The target was Immunity protein 8 from Paenibacillus.

Target sequence: MKFDYCEFENESEQSIEIDMGCRFDDEPDELYVIQIMFHKDGTSLGLKLLFNGLDCKYQFKPEEKSSIIDYILHIVPDTAYKDWFEGSLHL

Starting antibody Fv, numbered sequentially along each chain: VH: EVQLVESGGGLVKPGGSLRLSCAASGFTLGDYYNNWVRQAPGKGLEWVGRINSKSSGSPTDYAAPVKGRFTISRDDSKNTLYLQMNSLKSEDTAVYYCTTTEVIGRPPLYKNYWGQGTLVTVSS VL: QSVLTQPPSVSGAPGQRVTISCTGSSSNIGASNGVYWYQQLPGTAPKLIIYGTNKRPSGVPDRFSASKSGPSASLAITGLQAEDEADYYCQSIDTSGGLRDVFGTGTKVTVL

Backbone model:
Amino acid sequence: MKFDYCEFENESEQSIEIDMGCRFDDEPDELYVIQIMFHKDGTSLGLKLLFNGLDCKYQFKPEEKSSIIDYILHIVPDTAYKDWFEGSLHL
Amino acid sequence: EVQLVESGGGLVKPGGSLRLSCAASGFTLGDYYNNWVRQAPGKGLEWVGRINSKSSGSPTDYAAPVKGRFTISRDDSKNTLYLQMNSLKSEDTAVYYCTTTEVIGRPPLYKNYWGQGTLVTVSS
Amino acid sequence: QSVLTQPPSVSGAPGQRVTISCTGSSSNIGASNGVYWYQQLPGTAPKLIIYGTNKRPSGVPDRFSASKSGPSASLAITGLQAEDEADYYCQSIDTSGGLRDVFGTGTKVTVL
């Protein structure tokens, strides 16, 4: 699973939406969007896989969730949100 | 058996209001995106707007020609989608369809549902 | 604002192949991984015949196929039959002003 981009959207006082472009190894030409709502304490409020803007009702595998968390933690220190995730992230 | 049934169409004068309903059976509207699409007589399909799933907080999006005049809502307890149309214009004359796509898994499997449409005529 | 452009009509004899072009932009077909195609028989609601650029729902014959290249998509109907006479619409999602659906202008297929 490769990540093409990560964007922070629709911030509220307690939550942020993260949109991540991703591609799966068995579908290298298909772009998906991972849409995540995080509480500022690092808990997930929602996790979706979108294809062409539509929620696929996909159940992410544990290794996919770990990859998502690792990518976000790699990006966050260089953003305005570096202090939002002072605990562990959970999906 | 999946069904979408639109109702509430009719004749209305310019500046008037009308509320369309779309009753769903055989699946839960609030689990998916729900769209309104219209078709003027002898013309093509035009997207009107969408309401997102209940789990996404049910946000809405609208086409530019209807934004500010039309409002989409859903009553999850009745499994019914609504289109409130205000400040109607002659160019709003069309058959209005509700449509929903079930999308499941990766690669996604699609099941697409349309109602038979309800006619709205805006004429003085 | 955004419109997908299709030829107004195409025609073919029974058994022949016809193609329908669908031209968009970098903000819709060029950005989206999926192009949808709908068949509309006279007096009926549209029916989805292609999703995800090239995939067929159950019950759609394999003589319907589709592809895309950059901002453009194409539907092909091989082995053209009388029942294929209908209006055909492409559809994509446009990202230039939020996530908005955009339909093509429509193509009438005539079987000669």

All structures and binding effects described here were predicted by computation, and none was measured.

The first variant changed light-chain Asn33 to Val, in CDR-L1, and was predicted to bind more weakly than the starting sequence. The substitution replaced a polar amide with a branched hydrocarbon. Neither sequence could be placed on the target with confidence, so no contact explained the loss.

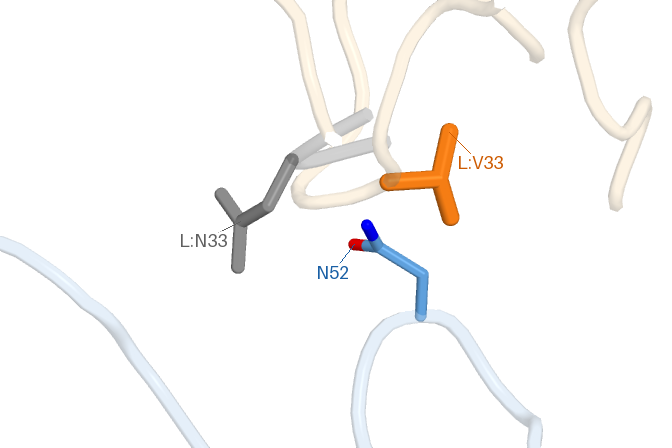
Light-chain Asn33 to Val near target Asn52, with the old binder laid onto the new pose, the old side chain gray, the new one orange and target residues blue. Each close-up shows one of several predicted models, with close polar atoms joined by dashes; only those that persist from model to model count as bonds in the text.

The next variant combined heavy-chain Val103 to Glu and Gly105 to Asp, in CDR-H3, with light-chain Gly52 to Glu in CDR-L2 and Leu99 to Phe in CDR-L3. Predicted affinity fell. Adding acids against an already acidic target may have been unfavorable, but the pose stayed uncertain and no single substitution could be blamed.

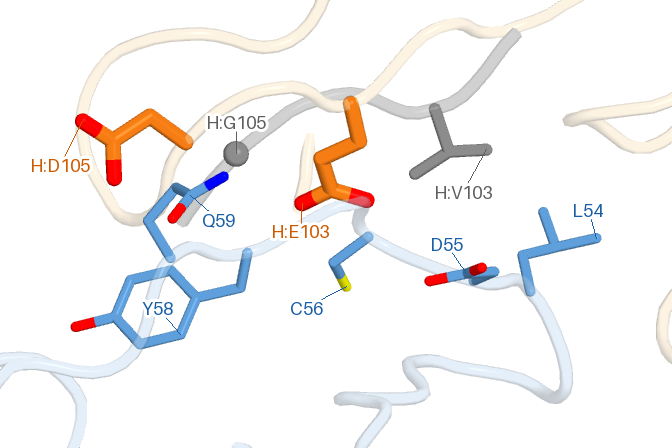
Heavy-chain Val103 to Glu and Gly105 to Asp, with target Leu54, Asp55, Cys56, Tyr58 and Gln59.

Changing heavy-chain Arg106 to Trp, in CDR-H3, gave a predicted loss. A flexible, positively charged side chain became a bulky neutral one, though without a reliable pose the cause remained open.

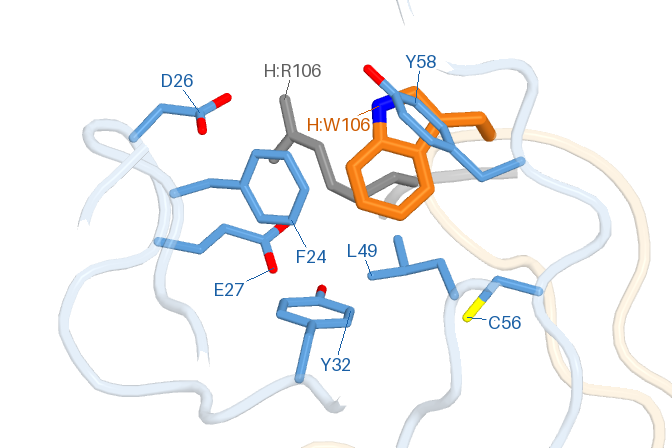
Heavy-chain Arg106 to Trp among target Phe24, Asp26, Glu27, Tyr32, Leu49, Cys56 and Tyr58.

Heavy-chain Tyr33 to Met in CDR-H1, Ile104 to Leu and Arg106 to Lys in CDR-H3, and light-chain Gly52 to Ser were tested together and were disfavored by the calculation. Lysine preserved the charge at position 106, but its effect could not be separated from the others. No dependable interface emerged, and the starting design remained the parent sequence.

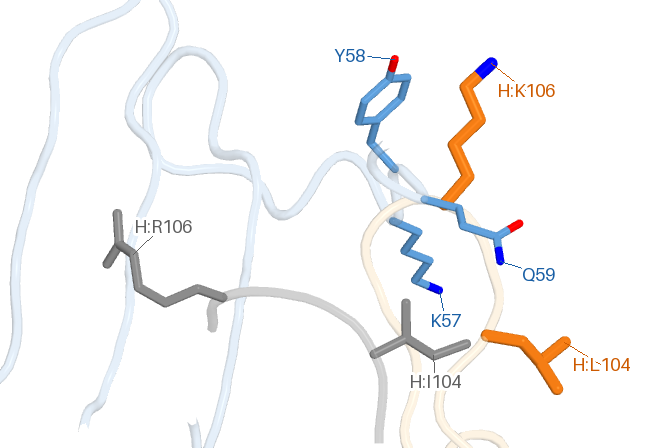
Heavy-chain Arg106 to Lys and Ile104 to Leu near target Lys57, Tyr58 and Gln59, with the old binder laid onto the new pose.

With light-chain Tyr36 to Ser, in CDR-L1, predicted affinity rose. The antibody now had a credible pose, although the serine itself made no consistent contact with the target. Removing the large ring may have given the loops room to settle against the surface. This variant became the parent sequence.

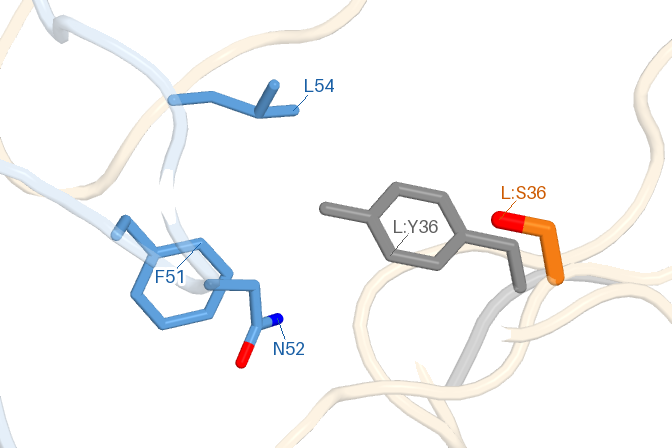
Light-chain Tyr36 to Ser, with target Phe51, Asn52 and Leu54.

Light-chain Thr53 to Val, in CDR-L2, left predicted affinity essentially unchanged. The two residues are similar in shape, and neither kept in touch with the target. A backbone hydrogen bond appeared between light-chain Asn33 and target Asn52 without evident benefit, and the substitution was not retained.

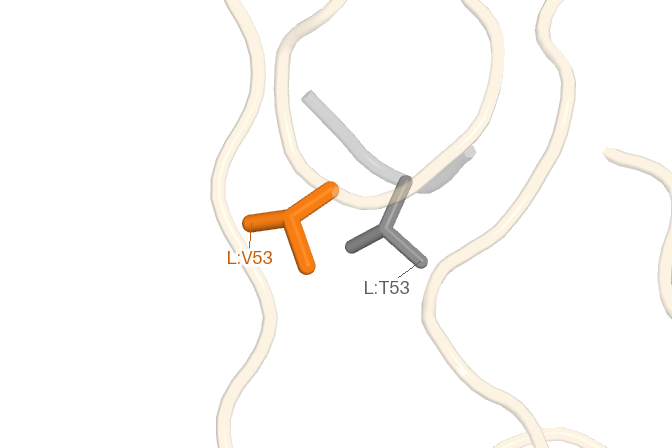
Light-chain Thr53 to Val, with no target residue close enough to be drawn.

Another variant joined heavy-chain Arg106 to Thr and Tyr110 to Arg with light-chain Ser32 to Ala and Asn33 to Leu. It was predicted to bind far more weakly, and its pose became uncertain.

In the parent sequence, heavy-chain Arg106 lay against target Phe24, Tyr32, Leu49 and Tyr58 and formed salt bridges with target Asp26 and Glu27. Heavy-chain Tyr110, also in CDR-H3, rested on target Phe51 and Leu54. The two light-chain residues, both in CDR-L1, only grazed target Asn52. The heavy-chain changes were therefore the likelier causes, although this variant could not establish that.

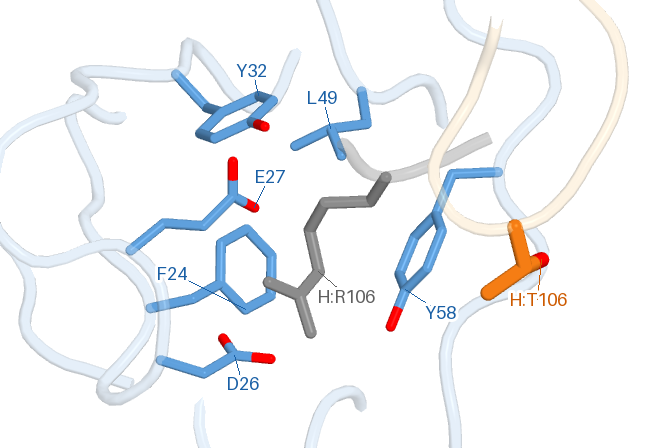
Heavy-chain Arg106 to Thr among target Phe24, Asp26, Glu27, Tyr32, Leu49 and Tyr58, with the variant laid onto the earlier pose.

Heavy-chain Arg106 to Met, made alone, produced a large predicted loss. The antibody no longer docked convincingly. Methionine offers a long nonpolar chain for the aromatic patch, but it cannot form salt bridges with target Asp26 and Glu27. The site appeared to need both packing and positive charge, a reading also consistent with the earlier tryptophan result.

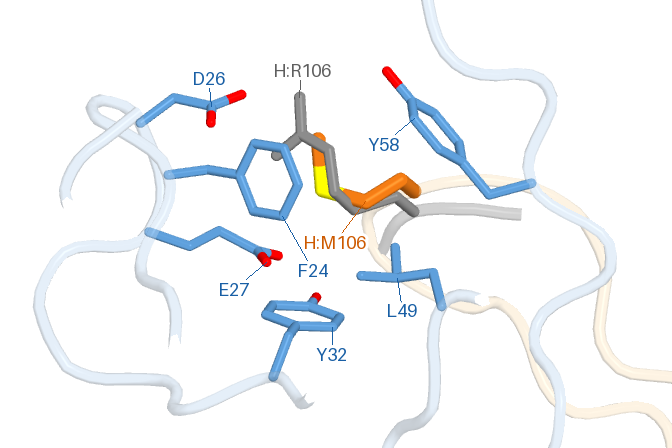
Heavy-chain Arg106 to Met, with target Phe24, Asp26, Glu27, Tyr32, Leu49 and Tyr58.

For heavy-chain Gly105 to Glu, the predicted effect was strongly negative. The glycine had formed a main-chain hydrogen bond with the backbone of target Cys56, whereas the variant had no reliable pose. Glycine permits close approach and unusual backbone angles, so a side chain may have crowded the target or distorted the loop.

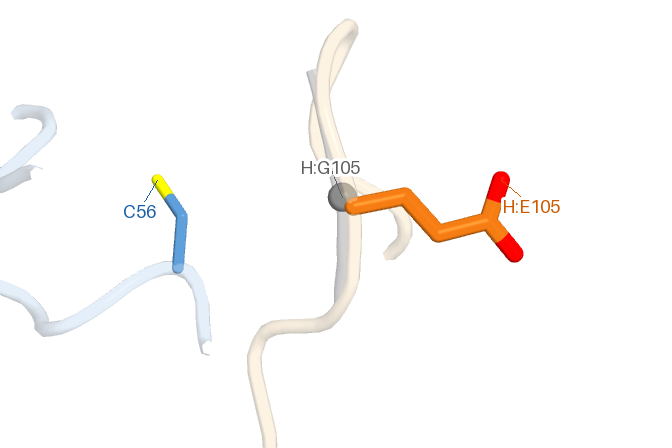
Heavy-chain Gly105 to Glu beside target Cys56.

Heavy-chain Gly105 to Gln and Arg106 to Tyr were then combined with light-chain Ser32 to Tyr and Gly52 to Ala. Predicted affinity fell sharply, and the pose was again lost. The variant replaced both the backbone-pairing glycine and the salt-bridging arginine, which plausibly accounted for the result. It revealed little about the light-chain positions, where Ser32 had only brushed target Asn52, and Gly52 target Phe51 and Asn52.

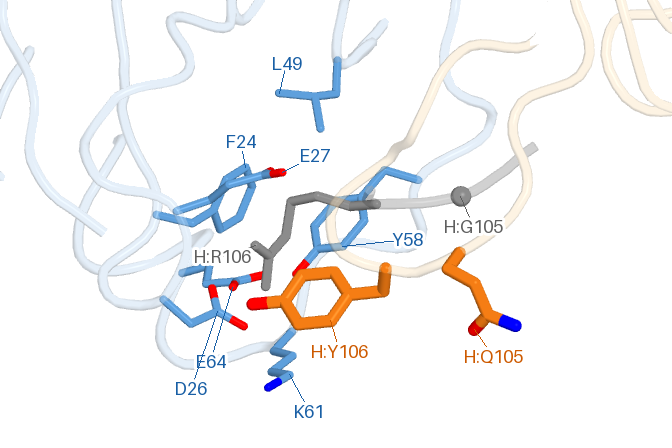
Heavy-chain Arg106 to Tyr and Gly105 to Gln, with target Phe24, Asp26, Glu27, Leu49, Tyr58, Lys61 and Glu64.

The variant carrying heavy-chain Tyr33 to Val was predicted to bind more tightly. Both side chains lay against target Leu54, and heavy-chain Ser55 gained a hydrogen bond to target Lys48. A compact hydrophobic residue apparently sufficed beside the leucine and may have let the neighboring loop move closer. Valine was carried into the parent sequence.

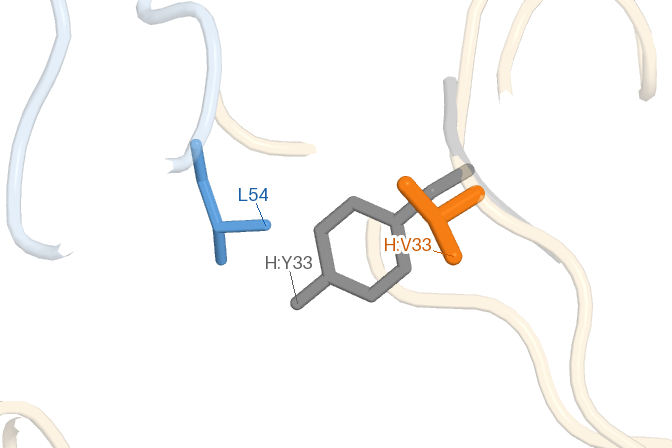
Heavy-chain Tyr33 to Val beside target Leu54.

Light-chain Ser32 to Tyr, on its own, had a roughly neutral predicted effect. Like the serine, the tyrosine made only glancing contact with target Asn52, so its ring added little to the interface. The parent sequence stayed as it was.

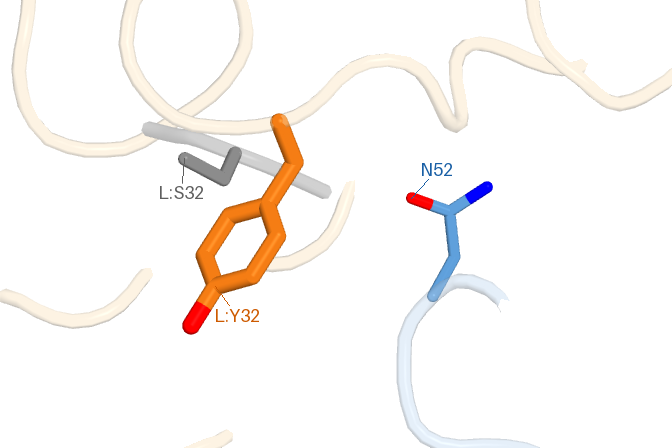
Light-chain Ser32 to Tyr near target Asn52.

The following variant brought together heavy-chain Ile104 to Glu and light-chain Ser32 to Tyr, Thr53 to Val and Asn54 to Lys. It gave a predicted gain and became the parent sequence.

Light-chain Tyr32 now nestled against target Asp4, Tyr5, Gly21 and Leu31, hydrogen bonding to Asp4 and the backbone of Cys22. In CDR-L2, positions 53 and 54 had previously made no lasting contact. Light-chain Val53 now touched target Glu30 and Leu31, light-chain Lys54 formed a salt bridge with target Asp29, and both made backbone hydrogen bonds to Glu30.

Heavy-chain Glu104, like the isoleucine, merely skimmed target Cys56. Elsewhere, heavy-chain Thr101 met target Leu54, heavy-chain Tyr110 hydrogen bonded to the backbone of target Phe51, and light-chain Tyr51 leaned on that phenylalanine. The bond from heavy-chain Ser55 to target Lys48 disappeared.

Light-chain Tyr32 and Val53 had each been neutral alone in earlier parent sequences. The new lysine might have drawn the light chain toward the acidic loop and helped them engage, but the gain could be assigned only to the whole set.

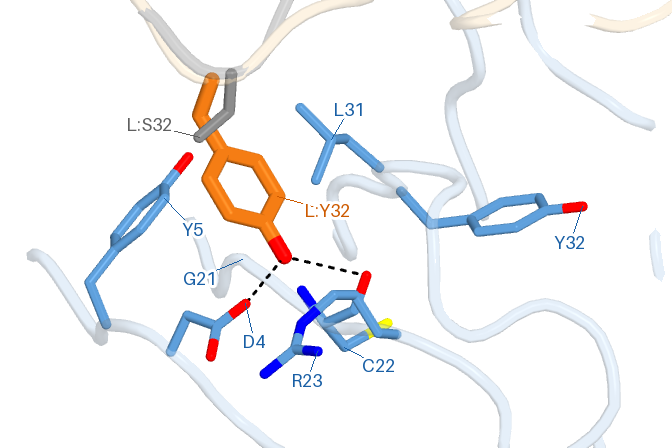
Light-chain Ser32 to Tyr among target Asp4, Tyr5, Gly21, Cys22, Arg23, Leu31 and Tyr32, with the old binder laid onto the new pose.

Light-chain Ser36 to Asn was favored by the calculation. By this stage the serine was hydrogen bonded to target Asn52, and asparagine kept that interaction, while heavy-chain Glu104 gained contact with target Lys57. The amide may have offered better bonding geometry without the bulk of the original tyrosine, although the contacts did not settle this. Asparagine entered the parent sequence.

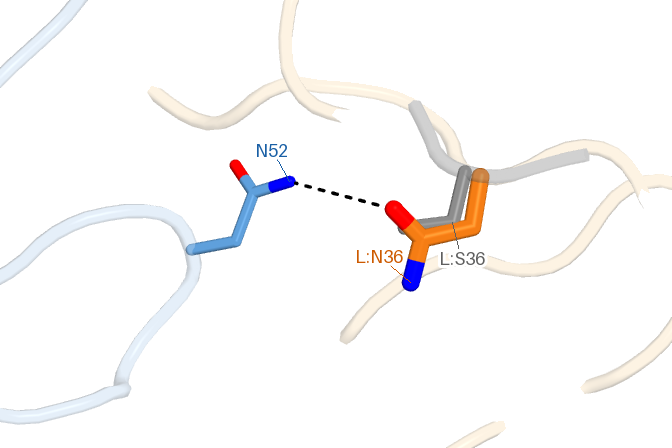
Light-chain Ser36 to Asn beside target Asn52.

When light-chain Tyr32 was changed to Trp, the predicted effect was negative. Tyrosine had bonded to target Asp4 and the Cys22 backbone while fitting against Asp4, Tyr5, Gly21, Leu31 and Tyr32. Tryptophan, larger and lacking the hydroxyl, rested on target Asn52 instead, suggesting that it suited the tyrosine's site poorly.

Light-chain Asn33 picked up a hydrogen bond to target Glu30 and packing against Glu30 and Leu31. However, heavy-chain Glu104 parted from target Lys57, light-chain Val53 from target Leu31, and light-chain Ile93 from target Asn52. Tyrosine was retained.

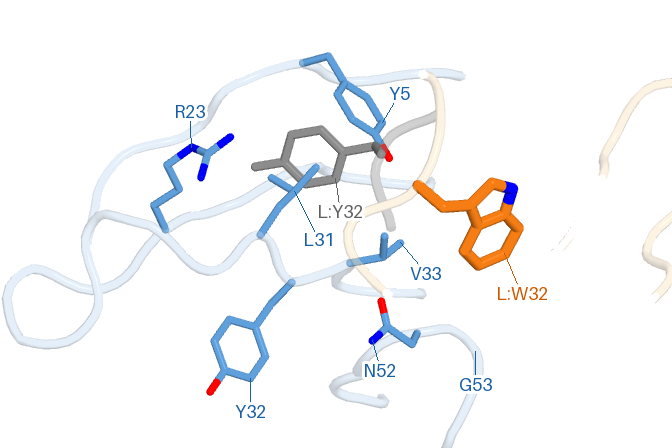
Light-chain Tyr32 to Trp, with target Tyr5, Arg23, Leu31, Tyr32, Val33, Asn52 and Gly53.

The best design overall was the variant that introduced light-chain Asn36. Relative to the start, it carried heavy-chain Tyr33 to Val and Ile104 to Glu, and light-chain Ser32 to Tyr, Tyr36 to Asn, Thr53 to Val and Asn54 to Lys. It was predicted to bind far more tightly, with a confidently modelled interface.

Final sequence: VH: EVQLVESGGGLVKPGGSLRLSCAASGFTLGDYVNNWVRQAPGKGLEWVGRINSKSSGSPTDYAAPVKGRFTISRDDSKNTLYLQMNSLKSEDTAVYYCTTTEVEGRPPLYKNYWGQGTLVTVSS VL: QSVLTQPPSVSGAPGQRVTISCTGSSSNIGAYNGVNWYQQLPGTAPKLIIYGVKKRPSGVPDRFSASKSGPSASLAITGLQAEDEADYYCQSIDTSGGLRDVFGTGTKVTVL

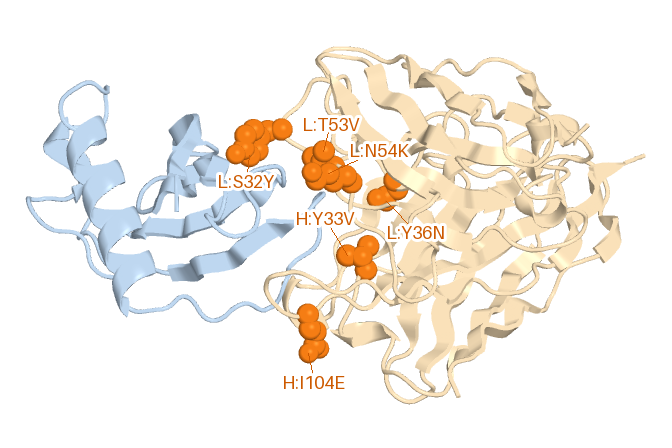
The final complex, with the target pale blue, the binder pale orange and side chains that differ from the start as orange spheres.

In the heavy chain, the predictions favored arginine at 106, packed among the target's aromatic residues and paired with Asp26 and Glu27, and glycine at 105 against the target's Cys56 backbone. Target Leu54 and Phe51 were covered by nonpolar surfaces, with heavy-chain Val33 and Val103 on the leucine and Tyr110 on both.

In the light chain, the predictions favored a modest polar side chain at 36, preferably asparagine, facing target Asn52. Tyrosine at 32, Val53 and Lys54 were favored as part of a group with heavy-chain Glu104. The tyrosine reached target Asp4 and Cys22, while the valine and lysine engaged the acidic loop at Asp29 and Glu30. The changes to avoid, by these predictions, were loss of the charge at heavy-chain 106, added bulk at heavy-chain 105, tyrosine at heavy-chain 33 or light-chain 36, and tryptophan at light-chain 32.